Mutating a nanobody against a bacterial ArsR-type helix-turn-helix protein

The site examined here, on a bacterial HTH arsR-type domain-containing protein, is a chemically mixed stretch of helix and loop. Arginines and acidic residues lie among a proline, a phenylalanine and other nonpolar groups, so a binder has to satisfy charges that are costly to remove from water while also covering hydrophobic surface. All structures and binding outcomes described here are computed rather than measured.

Target sequence: MANDTFSALADPTRRGILELLAGNPELSATQIYERFDVSPQAISQHLKILRETQLVRVEKRAQQRIYSLNIDPVKELEHWAQAIRQQWDGRLNAMDRVLAEEMAKRKANQANHENKGE

Starting nanobody (VHH) sequence: EVQLVESGGGLVQPGGSLRLSCAASGRTDSIAMMGWFRQAPGQEREFVALISRLGLTTDYSDSAKGRFTISRDNAKNTVYLQMNSLKPEDTGVYFCAASRKYYSTKYYWGQGTQVTVSS

Structure prediction before any mutation:
């Protein structure tokens, strides 16, 4: 995972830029500025941070910079979140198995008592 | 353009709950933010909650924090406001809002839905 991906994602404007690029695969800096009610200078600084943390790619076409989402760090973040959830779900599934085994044990013990007490 | 249709308003006792819905139609692919504002009689329209298109950012007014939850269903282009622990001061017309720009003060508005909290 690129250095400090979580820090880059902490800013709501940078998250908005990523949302925009997820739905619009190639945008110029001007096209991005137009979708935010903040200064173009602020957006340019956010784009610099996103490029440095590898969350966006930039390609020069003629006199324009074209920005696109780099999905690789997003995939790494998804894998990180999935690992946590799977560990949590595995704990809950293990608890469910223990409960089912205990209920089956209690049912078997009740059947044995009924056979003896009858 | 974008059309916004609110529903779910009504009369509720203090401490009660309501869930507002706002269905967006038209050019919904251009929406960056959606949310809720409210207006009591004789008052200016005030911010309640906002959510970004993919839900990565939510924001709440101080009065809404801890009591209201904004959420969205992307498949339905619908935004919800779950309002719990309602107070008489929450009474007003609740307007759905949408913006093409992130963090804009310029919105498309729905027609509003009345919420009345009284004993």
């Amino acid at each position: 995972m690129a250095n400090d991906t979580f820090s880059a994602l902490a800013d709501p404007t940078r998250r908005g830029i990523l949302e925009l690029l997820a739905g619009n695969p190639e945008l110029s800096a001007t096209q991005i500025y137009e979708r935010f009610d903040v200064s173009p200078q602020a957006i340019s600084q956010h784009l610099k941070i996103l490029r440095e943390t590898q969350l966006v790619r930039v390609e020069k076409r003629a006199q324009q910079r074209i920005y696109s989402l780099n999905i690789d760090p997003v995939k790494e973040l998804e894998h990180w979140a999935q690992a946590i959830r799977q560990q949590w779900d595995g704990r809950l599934n293990a608890m469910d198995r223990v409960l089912a085994e205990e209920m089956a044990k209690r049912k078997a013990n009740q059947a044995n008592h009924e056979n003896k007490g009858e | 353009e974008v059309q916004l249709v609110e529903s779910g308003g009504g009369l509720v006792q203090p401490g009660g709950s309501l869930r507002l819905s706002c269905a967006a139609s038209g050019r919904t692919d251009s929406i960056a933010m959606m949310g809720w504002f409210r207006q009591a009689p004789g008052q200016e329209r005030e911010f309640v909650a906002l959510i970004s298109r993919l839900g990565l950012t939510t924001d709440y007014s101080d009065s809404a924090k801890g009591r209201f939850t904004i959420s969205r269903d992307n498949a339905k282009n619908t935004v919800y406001l779950q309002m719990n622990s309602l107070k008489p001061e929450d009474t007003g017309v609740y307007f759905c809002a949408a913006s093409r720009k992130y963090y804009s003060t310029k919105y498309y508005w729905g027609q509003g839905t009345q919420v009345t909290v009284s004993s």

Numbering is sequential along each chain. The target site comprises P12, T13, R15, G16, E19, L20, A22, E34 and R35 in helices, and F36, D37 and V38 in a loop. In the starting model, the binder's CDR2 hydrogen-bonds to target R15 and E19, largely through its backbone. CDR3 reaches from target P12 across to R35, F36 and D37, and CDR1 meets target R35. All mutations are in the binder, and each round builds on the current lead, initially the starting design.

Round 1 tests L56M/Y103M, and the binder is predicted to bind better. In CDR2, M56 keeps the leucine's packing and backbone hydrogen bonds with target R15 and E19. In CDR3, M103 gives up the tyrosine's hydrogen bond to the target P12 backbone and its contact with T13, and rests on P12 and V38, a nonpolar pair that plausibly suits methionine. Target E19 also gains a backbone hydrogen bond from binder G55 and packing from Y102. Neither mutation can be credited alone, and both enter the current lead.

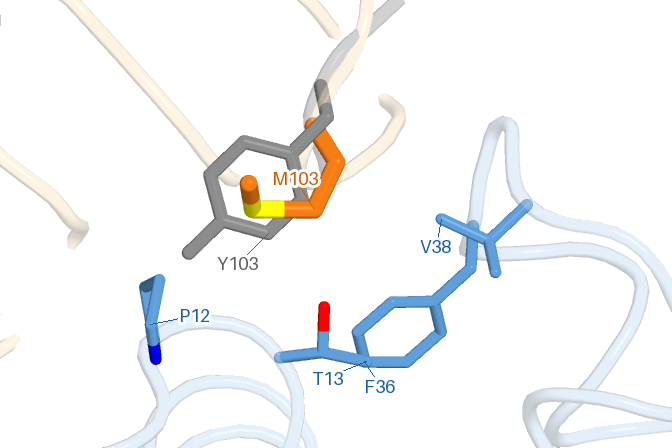
Y103M near target P12, T13, F36 and V38, with the old side chain in gray, the new one in orange and target residues in blue. The close-ups each come from a single predicted structure, whose polar contacts are dashed; some don't hold up in repeat predictions, and the text doesn't count them.

Round 2 tests K101R/Y102S, which, according to the prediction, binds far worse than the current lead. No reliable binding pose emerges. In the lead's CDR3, K101 lies against target R35 and F36, while Y102 covers G16, E19 and F36, hydrogen-bonds to E19 and pairs its backbone with those of R35 and D37. Losing so well connected a ring is the likelier cause, although the arginine may contribute.

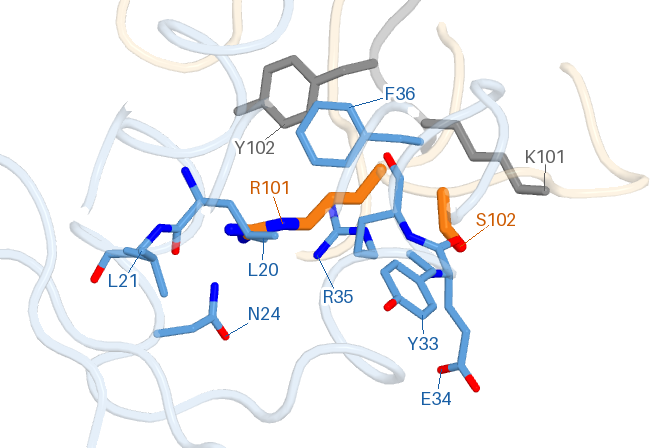
K101R/Y102S laid onto the earlier design's pose, near target E34, R35 and F36.

Round 3 tests A32I in CDR1, and its modelled interface is likely worse than the current lead's. The alanine only grazes target R35, whereas isoleucine packs against it. However, backbone hydrogen bonds disappear from binder S30 to target R35, R53 to E19 and M56 to R15, suggesting that the added bulk displaces the neighboring loops.

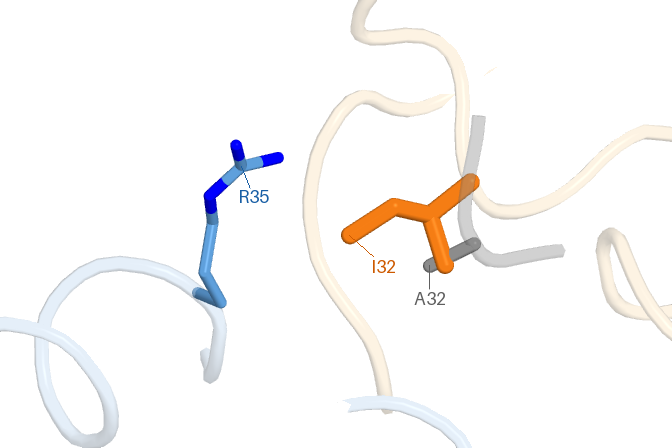
A32I beside target R35.

In round 4, with M103G, the binder is expected to bind far worse. The methionine's packing on target P12 and V38 gives way to a marginal contact with D37, and binder G55 and Y102 lose their contacts with target E19. Glycine probably leaves the nonpolar patch uncovered and loosens CDR3.

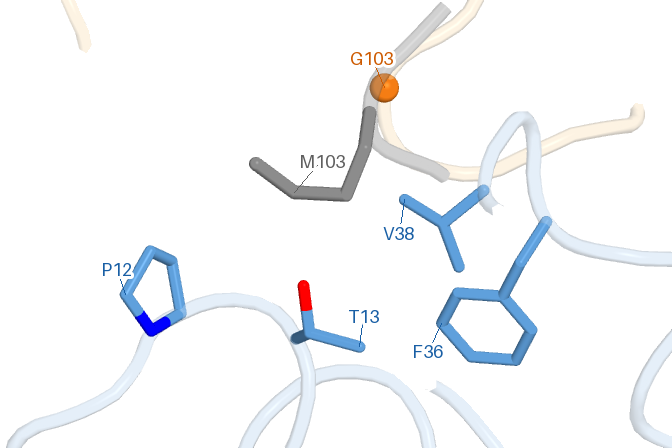
M103G near target P12, T13, F36 and V38.

Round 5 tests M56T/S104H, a variant predicted to bind far worse than the current lead. The model cannot place it with confidence. In the lead, M56 contacts target R15 and E19, and S104 in CDR3 sits against target D37. A branched threonine could distort the CDR2 backbone, or histidine could crowd D37, but the pair does not separate these possibilities.

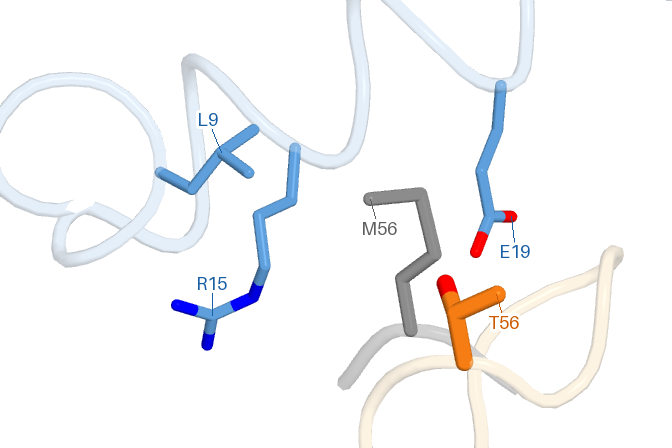
M56T laid onto the earlier design's pose, near target L9, R15 and E19.

Round 6 tests I31F in CDR1, and the computed interface is likely better than the current lead's. The isoleucine brushes target R35, and the phenylalanine makes no consistent target contact, so the contacts do not explain the gain. An effect on the shape of CDR1 is conceivable. I31F joins the lead.

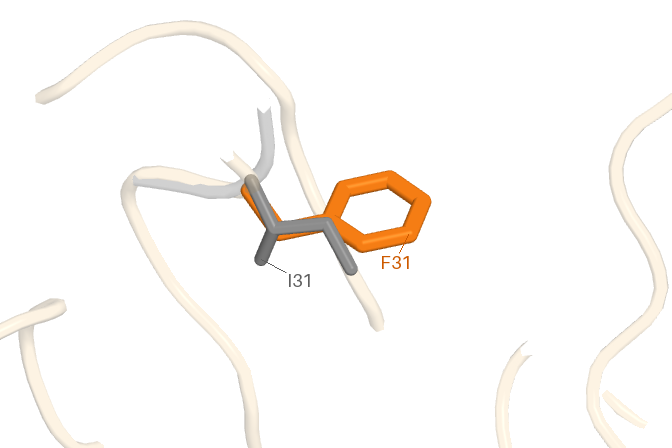
I31F, with no target residue close enough to be drawn.

With M56D/K101Q in round 7, the binder's predicted binding ends up far worse, and no dependable pose is found. Aspartate puts a negative charge where methionine lay against target R15 and the acidic E19, while glutamine replaces the lysine that lay along target R35 and F36. Repulsion from E19 is plausible, though either mutation could be responsible.

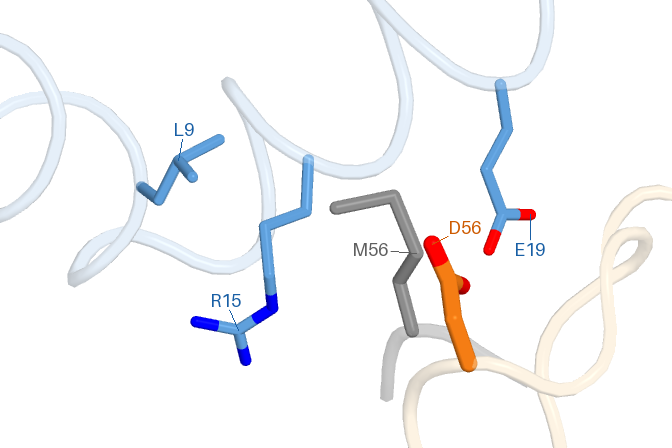
M56D laid onto the earlier design's pose, near target L9, R15 and E19.

Round 8 tests R100L in CDR3, which the prediction has binding about as well as the current lead. The arginine's backbone hydrogen bond to target R35 becomes a glancing contact, and binder S30 loses its bond to R35 too. Either these bonds contribute little or removing a positive charge near R35 offsets their loss. The lead keeps R100.

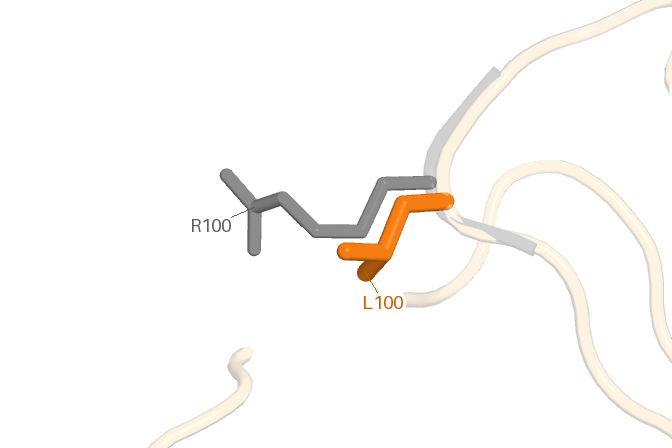
R100L, with no target residue close enough to be drawn.

Round 9 returns to A32I, now alongside F31, and the predicted interface is likely far worse than the current lead's. Isoleucine again presses on target R35, and the same backbone hydrogen bonds from binder S30, R53 and M56 are lost. The repetition in a second background supports the inference that position 32 has little room.

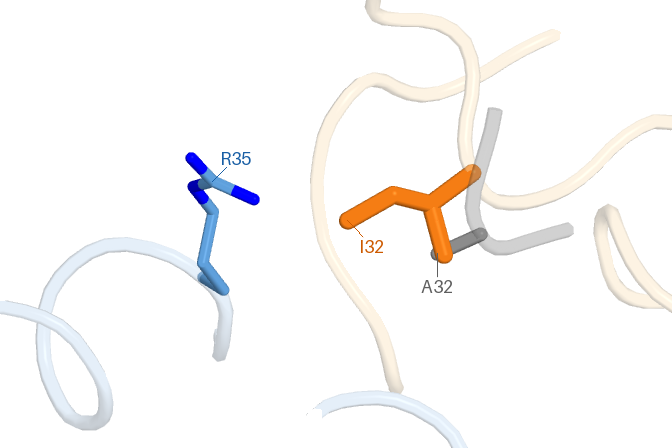
A32I next to target R35.

As for S30Y/L54R in round 10, the binder is expected to bind far worse, and its placement becomes uncertain. In the lead, S30 in CDR1 bonds through its backbone to target R35, and L54 in CDR2 both packs on target E19 and bonds to it through the backbone. Arginine might seem a natural partner for that glutamate, but any charge attraction is evidently insufficient in this pair.

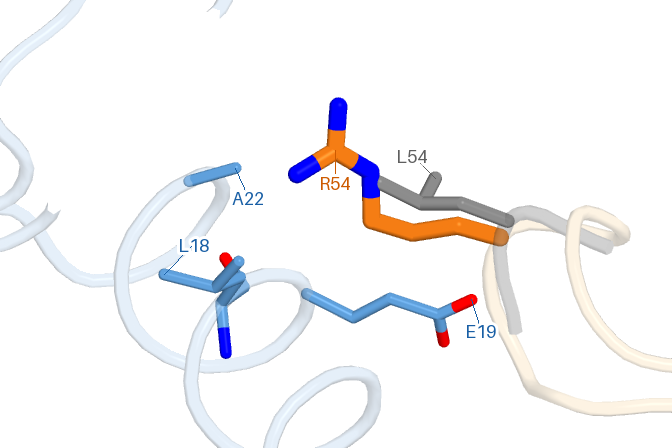
L54R laid onto the earlier design's pose, near target L18, E19 and A22.

Round 11 tests A32Q/S52N, which, by the prediction, binds far worse than the current lead. It yields no trustworthy pose. Both mutations enlarge small residues, A32 at the edge of target R35 and S52 in CDR2, which hydrogen-bonds to target E19. Asparagine can also donate a hydrogen bond, but may not fit the serine's geometry.

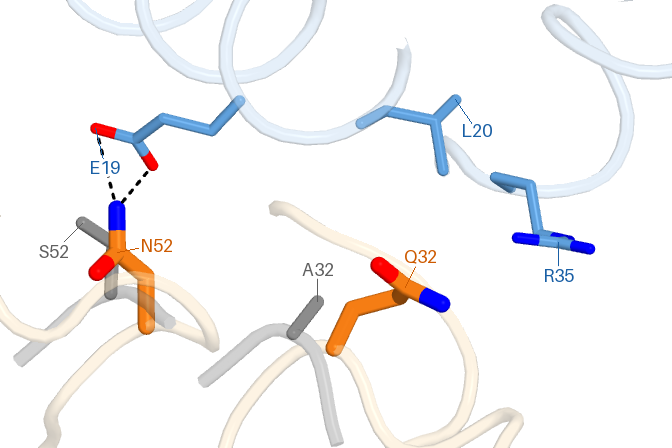
A32Q/S52N near target E19, L20 and R35.

Round 12 tests M56G/T57I in CDR2, and the modelled interface is likely better than the current lead's. G56 loses the methionine's packing but keeps the backbone hydrogen bonds to target R15 and E19. I57 trades the threonine's hydrogen bond to R15 for packing on target P12, and binder G55 and Y102 lose their contacts with E19. Added nonpolar cover on P12 may outweigh these losses, although the isoleucine is not tested alone. Both mutations are carried forward.

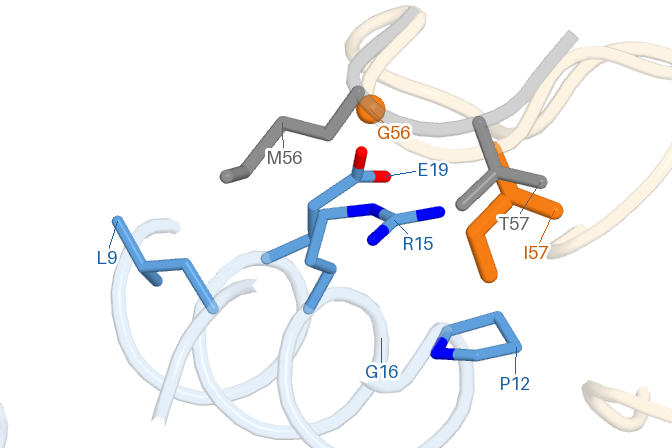
M56G/T57I near target P12, R15, G16 and E19.

In round 13, S30R/S104V leaves the binder with far worse predicted binding. R30 only skims target R35, without the serine's backbone hydrogen bond. V104 still lies against target D37, but binder K101 loses its packing on target F36, and M103 its packing on V38. Like charges near R35, or a branched side chain shifting CDR3, could account for the decline.

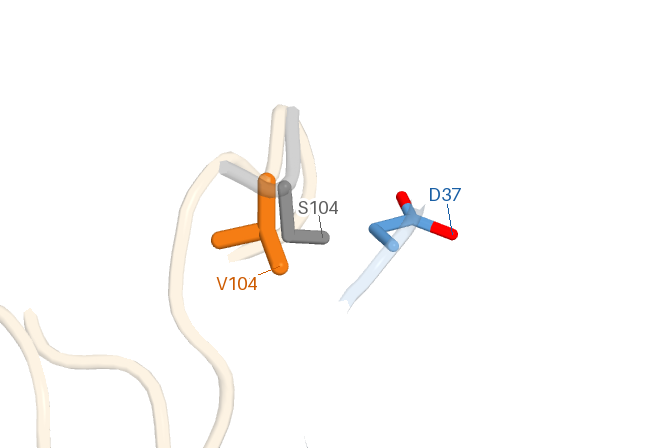
S104V beside target D37.

Round 14 tests A32Q/G56Q, a variant computed to bind far worse than the current lead. Q56 retains the backbone bonds to target R15 and E19 and adds packing on E19, which binder Y102 also contacts again. Q32 scarcely reaches target R35, yet binder S30 and R100 lose their backbone bonds to it. Those bonds were lost without penalty in round 8, so the contacts are an incomplete explanation, though the earlier A32I results cast suspicion on position 32.

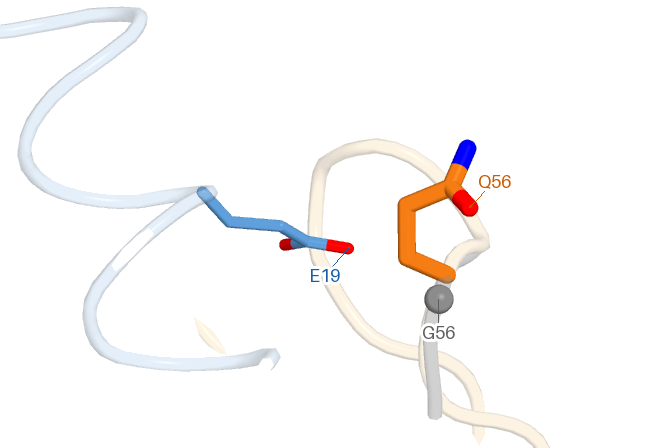
G56Q beside target E19.

Round 15 tests G56A, and its predicted interface is likely on a par with the current lead's. Alanine preserves the backbone hydrogen bonds to target R15 and E19, and binder G55 and Y102 regain their contacts with E19. These extra contacts therefore seem to matter little here. The lead keeps G56.

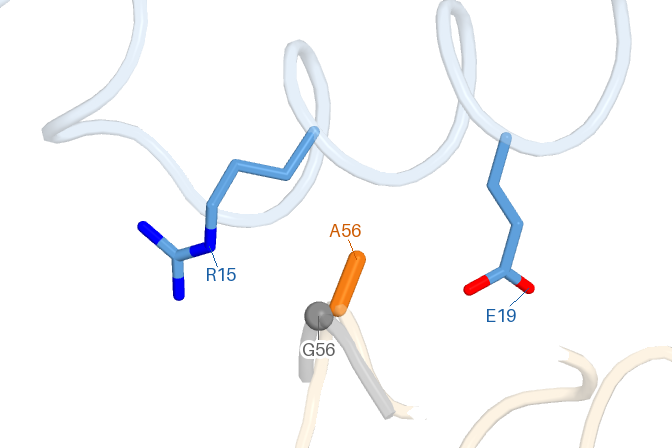
G56A near target R15 and E19.

With A32Y/S52K in round 16, the binder is predicted to bind far worse and has no well-defined pose. Tyrosine adds a large ring where alanine borders target R35. Lysine complements target E19 in charge, but is much longer than the serine that hydrogen-bonds to it. Crowding at either position is a reasonable inference.

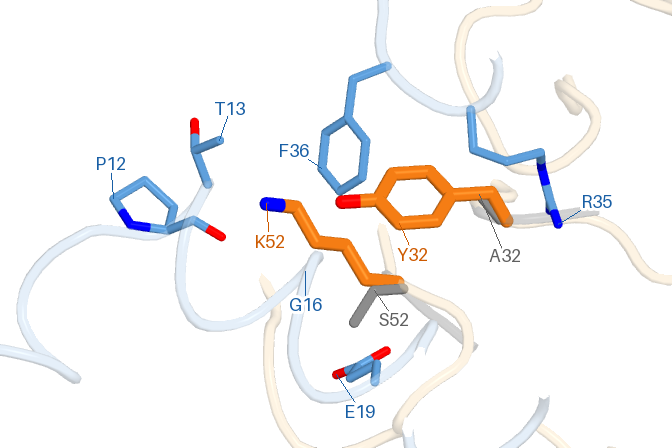
A32Y/S52K laid onto the earlier design's pose, near target G16, E19, R35 and F36.

Round 17 tests R53T/G55H, which, according to the prediction, binds far worse than the current lead. No convincing complex forms in the model. In the lead, R53 bonds through its backbone to target E19, and G55 lies just within reach of it. Glycine permits backbone angles that other residues disfavor, so histidine may disrupt this CDR2 turn, as might the branched threonine.

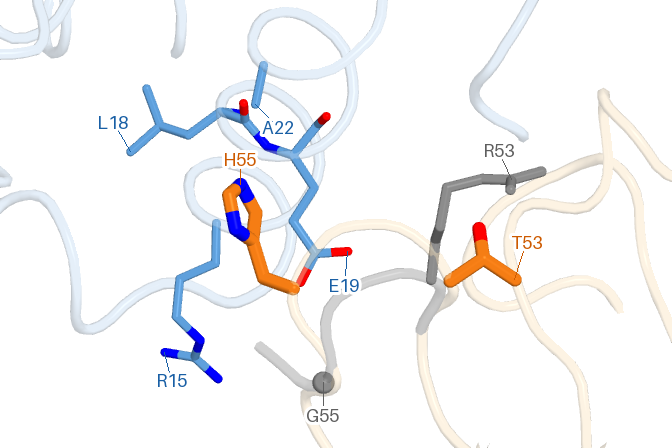
R53T/G55H laid onto the earlier design's pose, near target R15, L18, E19 and A22.

Round 18 tests S52Y/L54H, and the computed interface is likely far worse than the current lead's, with the binder's position unresolved. In the lead, both S52 and L54 hydrogen-bond to target E19, and the leucine also packs on it. Two rings probably cannot be accommodated in their place around the glutamate.

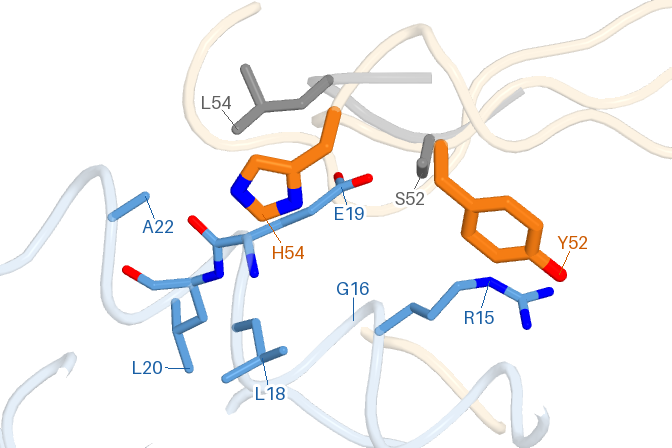
S52Y/L54H laid onto the earlier design's pose, near target R15, G16, E19 and A22.

As for L54M/Y102N in round 19, the binder's expected binding ends up far worse, again without a reliable pose. Methionine is a conservative replacement for the leucine on target E19, whereas asparagine removes the ring covering target G16 and F36. Together with round 2, this points to the loss of Y102, although neither round isolates it.

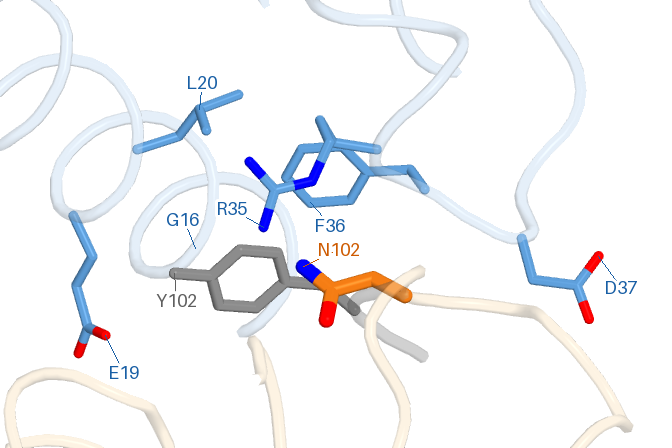
Y102N laid onto the earlier design's pose, near target G16, E19, R35, F36 and D37.

The best design overall is the lead from round 12, which differs from the start by I31F/L56G/T57I/Y103M. It is predicted to bind far better than the starting nanobody, and its interface is modelled with confidence.

Final sequence: EVQLVESGGGLVQPGGSLRLSCAASGRTDSFAMMGWFRQAPGQEREFVALISRLGGITDYSDSAKGRFTISRDNAKNTVYLQMNSLKPEDTGVYFCAASRKYMSTKYYWGQGTQVTVSS

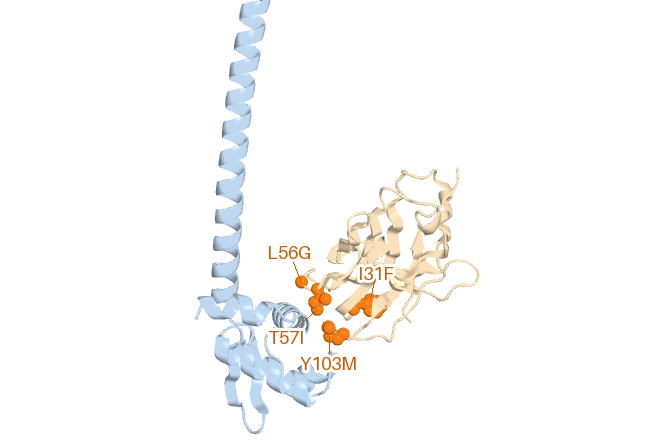
The whole final complex, with the target in pale blue, the binder in pale orange and the side chains that differ from the start as orange spheres.

On this target, the predictions favor a CDR2 that holds E19 with hydrogen bonds from binder S52 and the backbones of R53, L54 and G56, the last also reaching target R15. Position 56 needs no large side chain, since glycine and alanine serve about equally. The favored cover for the target's nonpolar surface is hydrophobic, with binder I57 on P12 and M103 on P12 and V38. In CDR3, the aromatic Y102 covers target G16 and F36 and pairs its backbone with R35 and D37, flanked by K101 along R35, F36 and D37 and a small S104 against D37. CDR1 fares best with a small residue at 32 and, for reasons the contacts do not reveal, phenylalanine at 31. Position 100 tolerates leucine.

The predictions disfavor enlarging position 32 and stripping the side chain from 103. More tentatively, because the evidence comes from paired mutations, they disfavor replacing Y102 with a small polar residue, adding bulk at 30, 52, 55 or 104, and putting threonine or aspartate at 56. Variants that offer target E19 a positive side chain at 52 or 54 also fare poorly, suggesting that preserving the CDR2 backbone geometry matters more here than matching charge.